Mutating a minibinder against a YCII-related protein

The starting design is a 65-residue minibinder that lays two helices and their connecting loop against a mostly helical surface of its target, a YCII-related domain-containing protein from the Terrabacteria group.

Target: MKYALLIYAAPGTSPLPDAELGEAWVAYGRSAKQAGILLGAEQLAGADTATSVRVRGGERLLTDGPFLETKEHLLGFFLIDVPDLDTALEWAARMPNTAYGVTEVRAVRTGTRWQAALA

Starting design: SLERRQRVLEARIAILEIVREYALELIEAGDENVEYWKALKKRIKRALRESRAELREVRARRRAQ

Computed backbone of the complex, before any changes:
């Protein structure tokens, strides 16, 4: 079963220097790959680089910043393939950011028309 | 504050322990970068020793308040 692990933390709250935190993420990602569960992972640029897009009445509306203004920003994600939710939660709990932020675990929908069209 | 410093140290130690576990697993599995993981494990051992010592000191100061 596929799960998205959505990585959140507040800016400037890491308990480690950036280089050491980067090493922690490399170790995490390598372990996920070693276990054969990693489908993909990406680190996002800072939320200050985001642009939000809407179309209303045929007009394209652009807003600087992330759609939601929150203390904890979306930093990146992992996509994993594991047997069940309990296994996904175990992998999420071992992510470095869960010590000072949060990881949201969300099942990926399967068998959609969208997926069939893109196959 | 001592409360905030304690929370930071606890989070730091938690991350370092997780990374040490990953390094050990990768070394045992014979990962192609085994020398890198061994070096990382040594650095983590030192960082844990320093962080745990500071956490004990912060906890002692808080009990004395």
């Amino acid at each position: 079963m596929k799960y998205a692990l959505l990585i959140y933390a507040a800016p400037g709250t890491s308990p480690l220097p950036d280089a050491e935190l980067g090493e922690a993420w490399v170790a995490y990602g390598r372990s996920a790959k070693q276990a054969g569960i990693l489908l993909g992972a990406e680190q996002l640029a800072g939320a200050d680089t985001a642009t939000s897009v809407r179309v209303r009445g045929g007009e394209r509306l652009l807003t600087d910043g992330p759609f939601l203004e929150t203390k904890e920003h979306l930093l990146g994600f992992f996509l994993i393939d594991v047997p069940d939710l309990d296994t996904a939660l175990e992998w999420a709990a071992r992510m470095p950011n869960t010590a000072y932020g949060v990881t949201e675990v969300r099942a990926v929908r399967t068998g959609t028309r969208w997926q069939a069209a893109l196959a | 504050s001592l409360e905030r410093r304690q929370r930071v140290l606890e989070a730091r130690i938690a991350i370092l322990e997780i990374v040490r576990e990953y390094a050990l697993e990768l070394i045992e599995a014979g990962d192609e970068n085994v020398e890198y993981w061994k070096a990382l494990k040594k650095r983590i051992k030192r960082a844990l020793r320093e962080s745990r010592a500071e956490l004990r000191e912060v906890r002692a100061r808080r009990r004395a308040q």

On the binder's first helix, Ile15 nestles among target Pro15, Leu16, Pro96, Ala99 and Tyr100, while Glu21 and Glu25 pair with target Arg94. Acidic loop residues face target Arg30, and the second helix reaches target Glu23. All structures and effects here come from computation, not from experiment.

What does alanine in place of binder Tyr22 do?

Prediction: The modelled interaction gets stronger, and this design becomes the running best. From the first helix, tyrosine touches target Ala27, Tyr28, Ser31 and Arg94, whereas alanine reaches only Ala27. The ring may be too bulky to sit comfortably here.

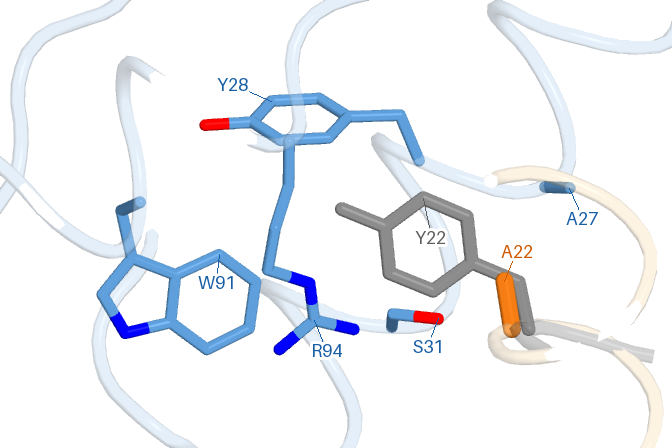
Alanine (orange) in place of binder Tyr22 (gray), with target Ala27, Tyr28, Ser31 and Arg94 in blue. The close-ups each come from a single predicted structure, whose polar contacts are dashed; the text goes by what most predictions agree on, which may be fewer bonds.

How does the binder fare with isoleucine in place of Val8, tryptophan in place of Ile18 and lysine in place of Arg43?

Prediction: Modelled binding hardly changes, so the running best stays. All three positions keep their partners, and tryptophan adds target Tyr28. Elsewhere, binder Glu32 and Tyr36 lose their bonds to target Arg30 and Glu23, so gains and losses may cancel.

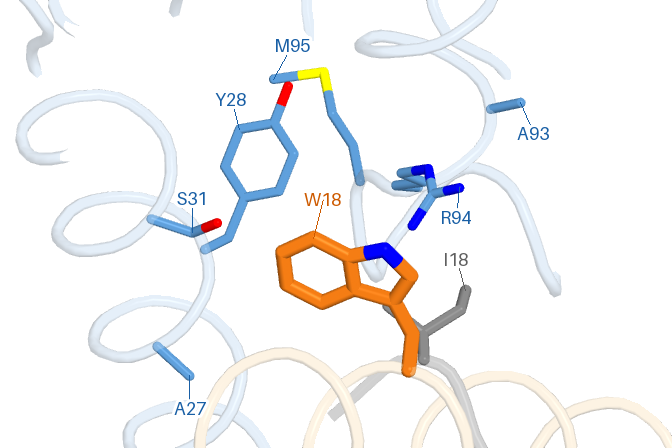
Tryptophan in place of binder Ile18, near target Tyr28 and Arg94.

What about valine in place of binder Ala14?

Prediction: The computed interaction is much the same, and the mutation is not kept. Valine fills out the first helix's faint contact with target Ala99, to no clear benefit.

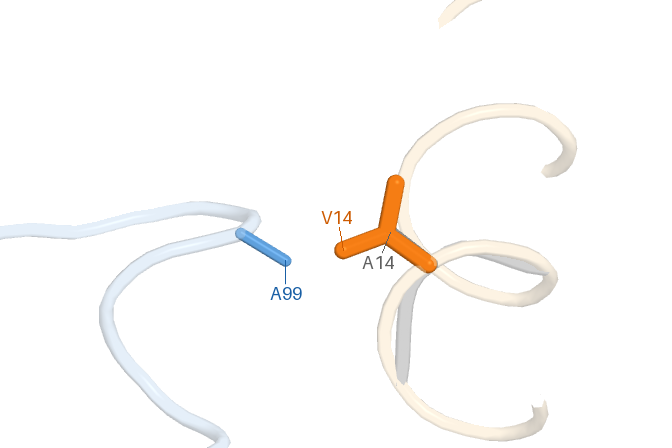
Valine in place of binder Ala14, beside target Ala99.

What follows from valine in place of Ile15, methionine in place of Leu26 and aspartate in place of Glu32 in the binder?

Prediction: The modelled interaction gets much weaker, and the design is dropped. Valine loses target Pro15 and Ala99, aspartate loses the salt bridge to target Arg30, and methionine keeps leucine's partners. The shortened side chains are plausible causes, though neither is tested alone.

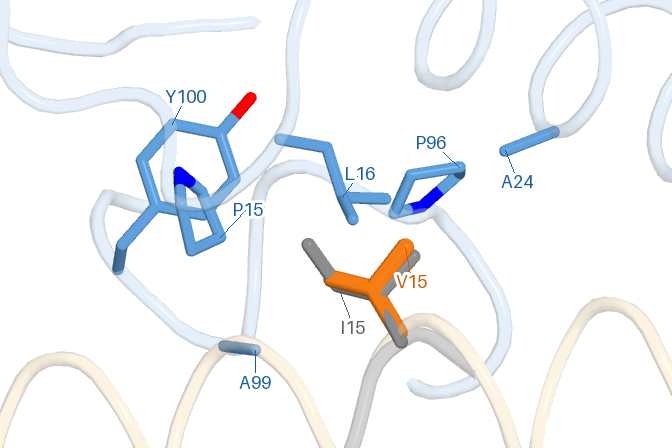
Valine in place of binder Ile15, among target Pro15, Leu16, Pro96, Ala99 and Tyr100.

What if the binder has valine in place of Ala29, methionine in place of Glu32 and histidine in place of Arg43?

Prediction: This is predicted to impair binding severely, and the running best stands. The original residues touch target Gln34 and form salt bridges with target Arg30 and Glu23. The variant cannot be placed reliably, so blaming the lost charges is only an inference.

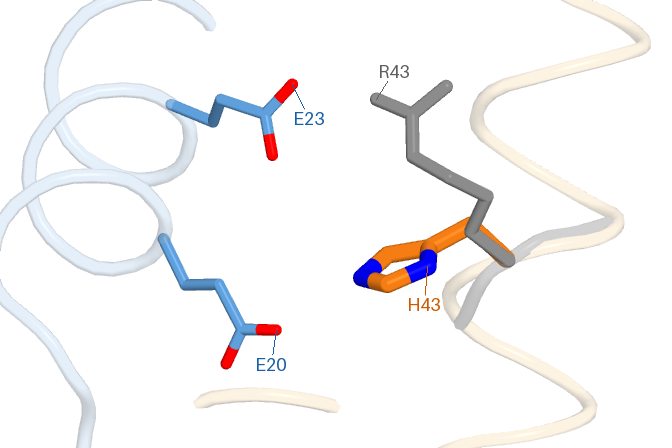
Histidine in place of binder Arg43, overlaid on the earlier pose near target Glu20 and Glu23.

How do serine in place of Ile18, alanine in place of Val19 and histidine in place of Ala22 affect the binder?

Prediction: Computed binding is far weaker, and none is kept. These first-helix positions previously rest on target Arg94, Ala24 and Ala27; now no trustworthy arrangement emerges. Together the mutations may strip too much nonpolar surface from the helix face.

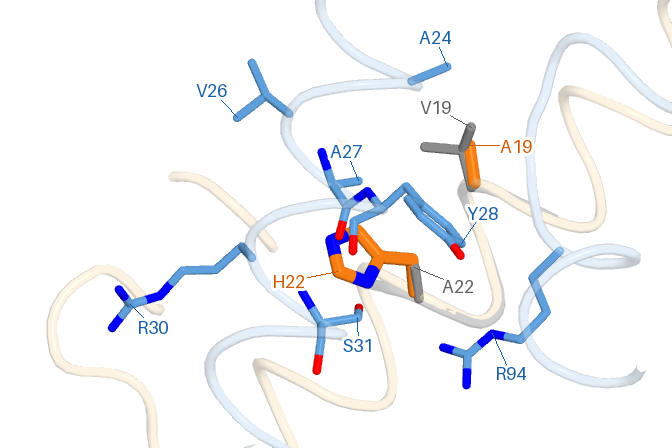
Histidine in place of binder Ala22 and alanine in place of Val19, overlaid on the earlier pose near target Ala24 and Ala27.

What does glutamine in place of binder Arg12 do?

Prediction: It is predicted to impair binding, so arginine stays. Both residues hydrogen-bond to the backbone of Pro15 and touch Leu16 in a target loop, and glutamine also leans on Pro15. These contacts do not explain the decline.

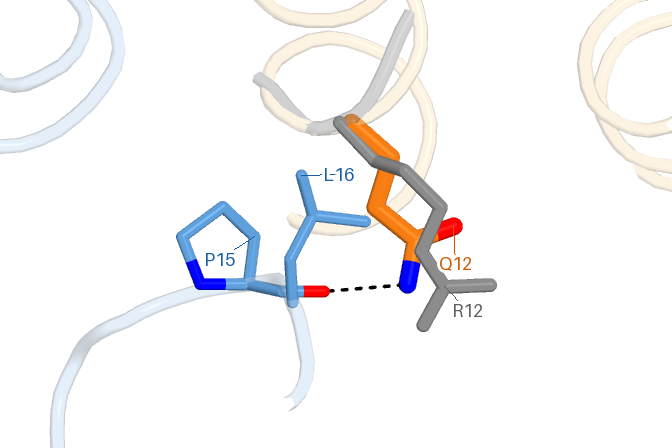
Glutamine in place of binder Arg12, beside target Pro15 and Leu16.

What comes of glutamate in place of Arg4, leucine in place of Ile18 and proline in place of Glu32 in the binder?

Prediction: The combination is predicted to improve binding, and all three mutations enter the running best. Position 4 has no lasting target contact either way, leucine lies against target Arg94 as isoleucine does, and proline merely grazes target Arg30. The Glu32 salt bridge thus seems dispensable, but this design cannot assign the credit.

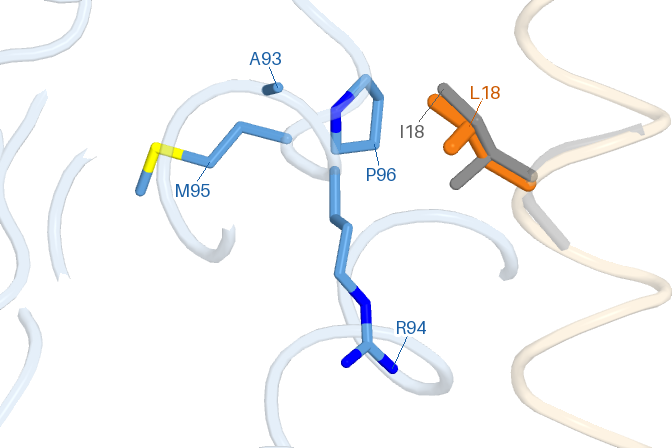
Leucine in place of binder Ile18, near target Ala93, Arg94, Met95 and Pro96.

What about tryptophan in place of binder Arg12?

Prediction: The modelled interaction gets much weaker, and arginine is retained. Where arginine holds the target's Pro15 and Leu16 loop, the tryptophan design has no dependable placement. A rigid ring may fit poorly at a site suited to a long, flexible, charged side chain.

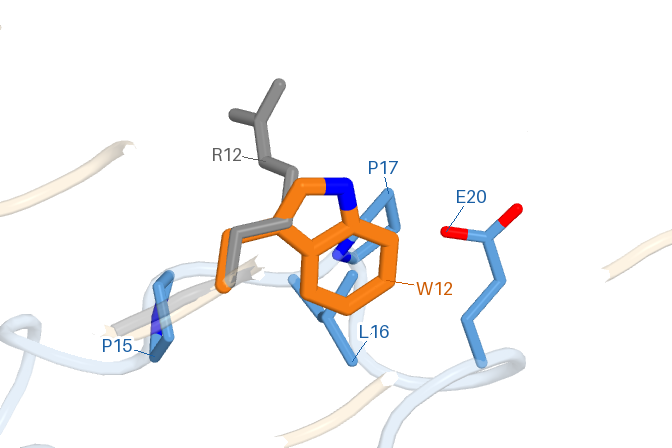
Tryptophan in place of binder Arg12, overlaid on the earlier pose near target Pro15 and Leu16.

What happens with isoleucine in place of binder Leu18?

Prediction: This reversal is predicted to impair binding, so leucine remains. Both isomers touch target Arg94, but this single mutation shows that leucine is favored. Its branch, farther from the backbone, may suit the helix or the arginine's nonpolar stem better.

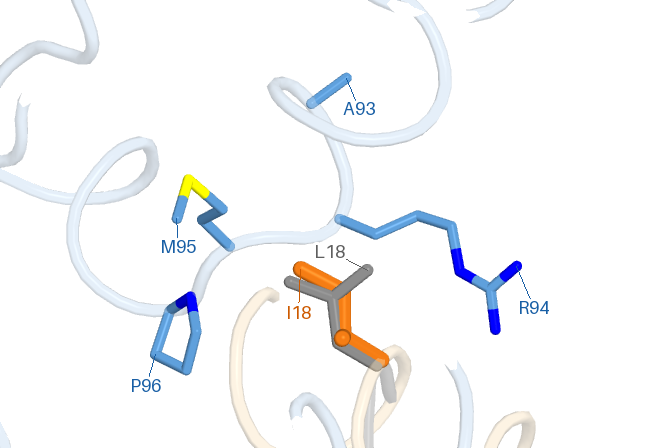
Isoleucine in place of binder Leu18, near target Arg94 and Pro96.

How does tryptophan in place of binder Arg43 fare?

Prediction: Modelled binding weakens sharply, and the mutation is discarded. Arginine links the second helix to target Glu23 through a salt bridge, whereas the variant yields no reliable complex. Lost charge, added bulk or both may be responsible.

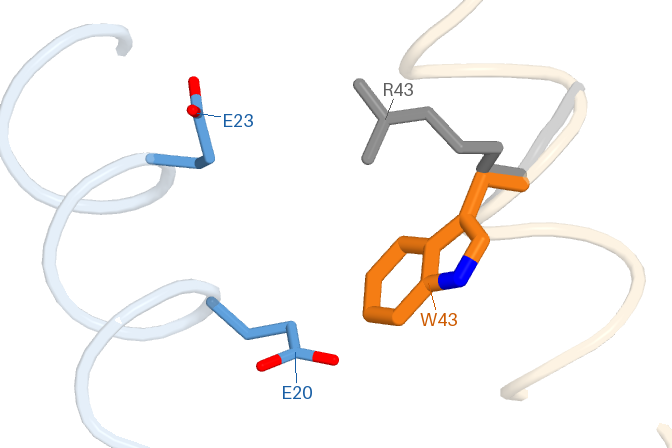
Tryptophan in place of binder Arg43, with target Glu20 and Glu23.

What if the binder carries valine in place of Ala14, threonine in place of Val19 and lysine in place of Arg43?

Prediction: The modelled interaction gets stronger, making this the running best. Valine settles against target Ala99, threonine stays on target Ala24, and lysine preserves the salt bridge to target Glu23. That glutamate gains contact with binder Leu40 and loses its hydrogen bond to binder Tyr36. Valine alone made little difference earlier, and the source of the gain is unresolved.

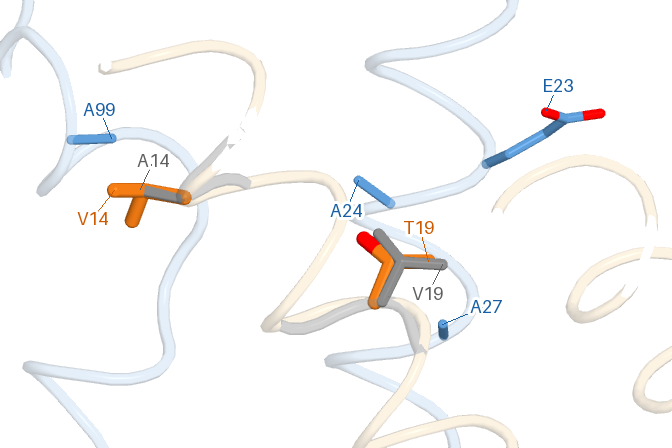
Threonine in place of binder Val19 and valine in place of Ala14, with target Ala24 and Ala99.

What do tyrosine in place of Arg12, serine in place of Leu18 and asparagine in place of Tyr36 do to the binder?

Prediction: They are predicted to impair binding greatly and are left behind. The binder sits differently: position 12 moves from the target's loop to its Gly29, Arg30 and Lys33, position 18 trades target Arg94 for Gln43, and position 36 brushes target Ala19 instead of Glu23. Removing both Arg12 and Leu18 may unseat the first helix.

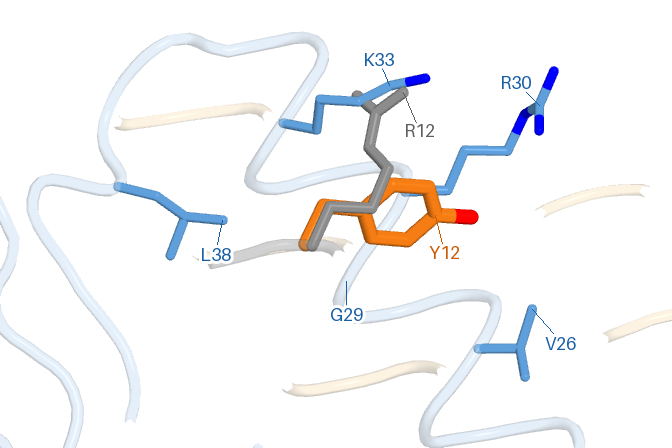
Tyrosine in place of binder Arg12, with the designs superimposed near target Gly29, Arg30 and Lys33.

What about serine in place of binder Ala29?

Prediction: Computed binding holds steady, and the running best keeps alanine. Either small side chain rests against target Gln34, so the hydroxyl appears to add little.

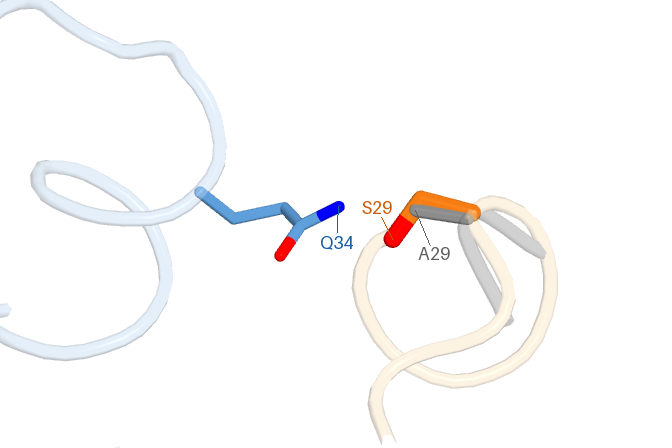
Serine in place of binder Ala29, beside target Gln34.

How does the binder respond to glutamine in place of Leu18, leucine in place of Ala22 and serine in place of Ala29?

Prediction: The modelled interaction gets weaker, so the design is set aside. Glutamine adds a hydrogen bond to the backbone of target Ala93, serine forms one with target Gln34, and leucine extends to target Tyr28. Binder Leu16 also meets target Leu16. The added contacts do not explain the loss, though burying a polar group at position 18 could be costly.

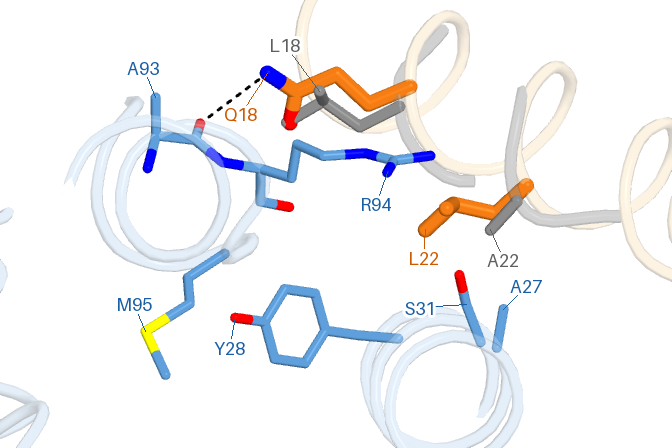
Leucine in place of binder Ala22 and glutamine in place of Leu18, near target Tyr28, Ala93 and Arg94.

What results from asparagine in place of Ala22, aspartate in place of Glu25 and valine in place of Leu40 in the binder?

Prediction: Binding is expected to be far weaker, and the running best is unchanged. Asparagine leaves target Ala27 for the backbone of Ala93, aspartate loses the salt bridge to target Arg94, and valine meets target Ala99 instead of Glu23. Binder Leu26 and Trp37 also lose target Gln34 and Arg30, suggesting a broad disturbance with no single identifiable cause.

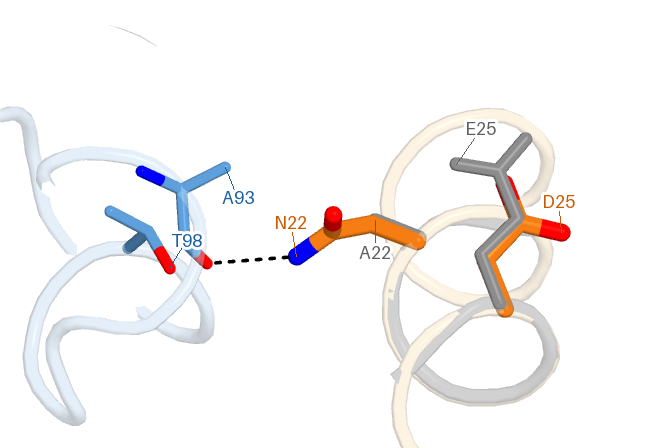
Asparagine in place of binder Ala22 and aspartate in place of Glu25, with the designs superimposed near target Ala93 and Thr98.

What if the binder takes threonine in place of Val8, isoleucine in place of Ala22 and aspartate in place of Asn33?

Prediction: The modelled interaction is about as strong as before, and none is carried forward. Threonine keeps target Pro15, isoleucine adds target Tyr28 and Arg94, and aspartate turns a glancing contact with target Arg30 into a salt bridge. The extra contacts bring no net gain.

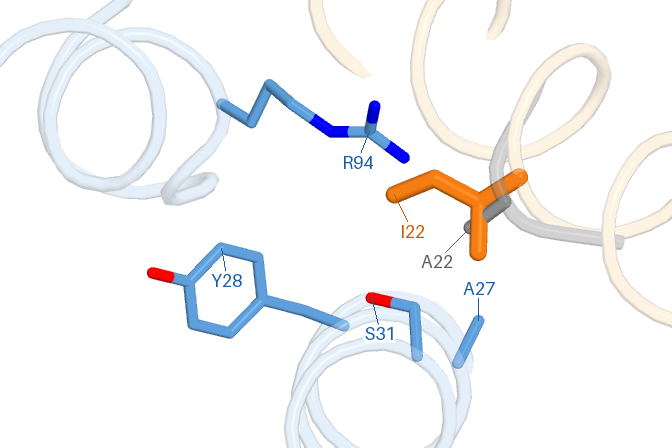
Isoleucine in place of binder Ala22, near target Ala27, Tyr28 and Arg94.

The best design overall carries Glu4, Val14, Leu18, Thr19, Ala22, Pro32 and Lys43. It is predicted to bind far better than the start, with a confidently modelled interface.

Final design: SLEERQRVLEARIVILELTREAALELIEAGDPNVEYWKALKKKIKRALRESRAELREVRARRRAQ

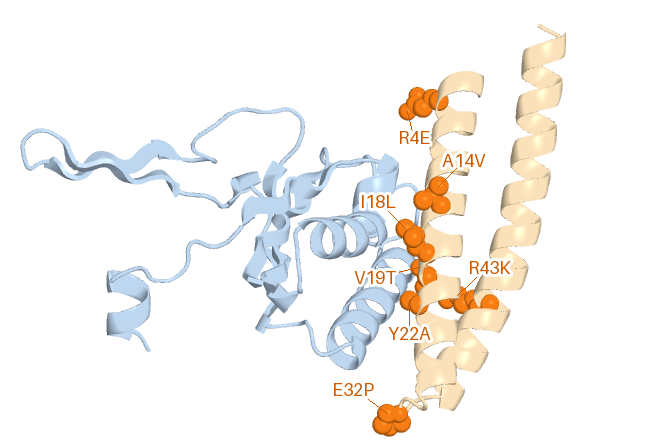
The final complex, with the target pale blue, the binder pale orange and side chains that differ from the start as orange spheres.

The predictions favor a largely nonpolar first-helix face, with binder Ile15 in the patch around target Pro96 and Tyr100, leucine over isoleucine at 18 against target Arg94, and alanine over tyrosine at 22 against target Ala27. Binder Leu26 and Trp37 extend the packing around target Arg30. Around this core, they favor binder Arg12 at the backbone of target Pro15 and lysine or arginine at 43 opposite target Glu23, while the best design retains Glu25 and Asp31 as partners for target Arg94 and Arg30. They argue against tryptophan at binder positions 12 and 43, glutamine at 12 and, on evidence from combined mutations only, polar residues at 18 or shorter side chains at 15 and 25. Added contacts alone are a poor guide to stronger predicted binding.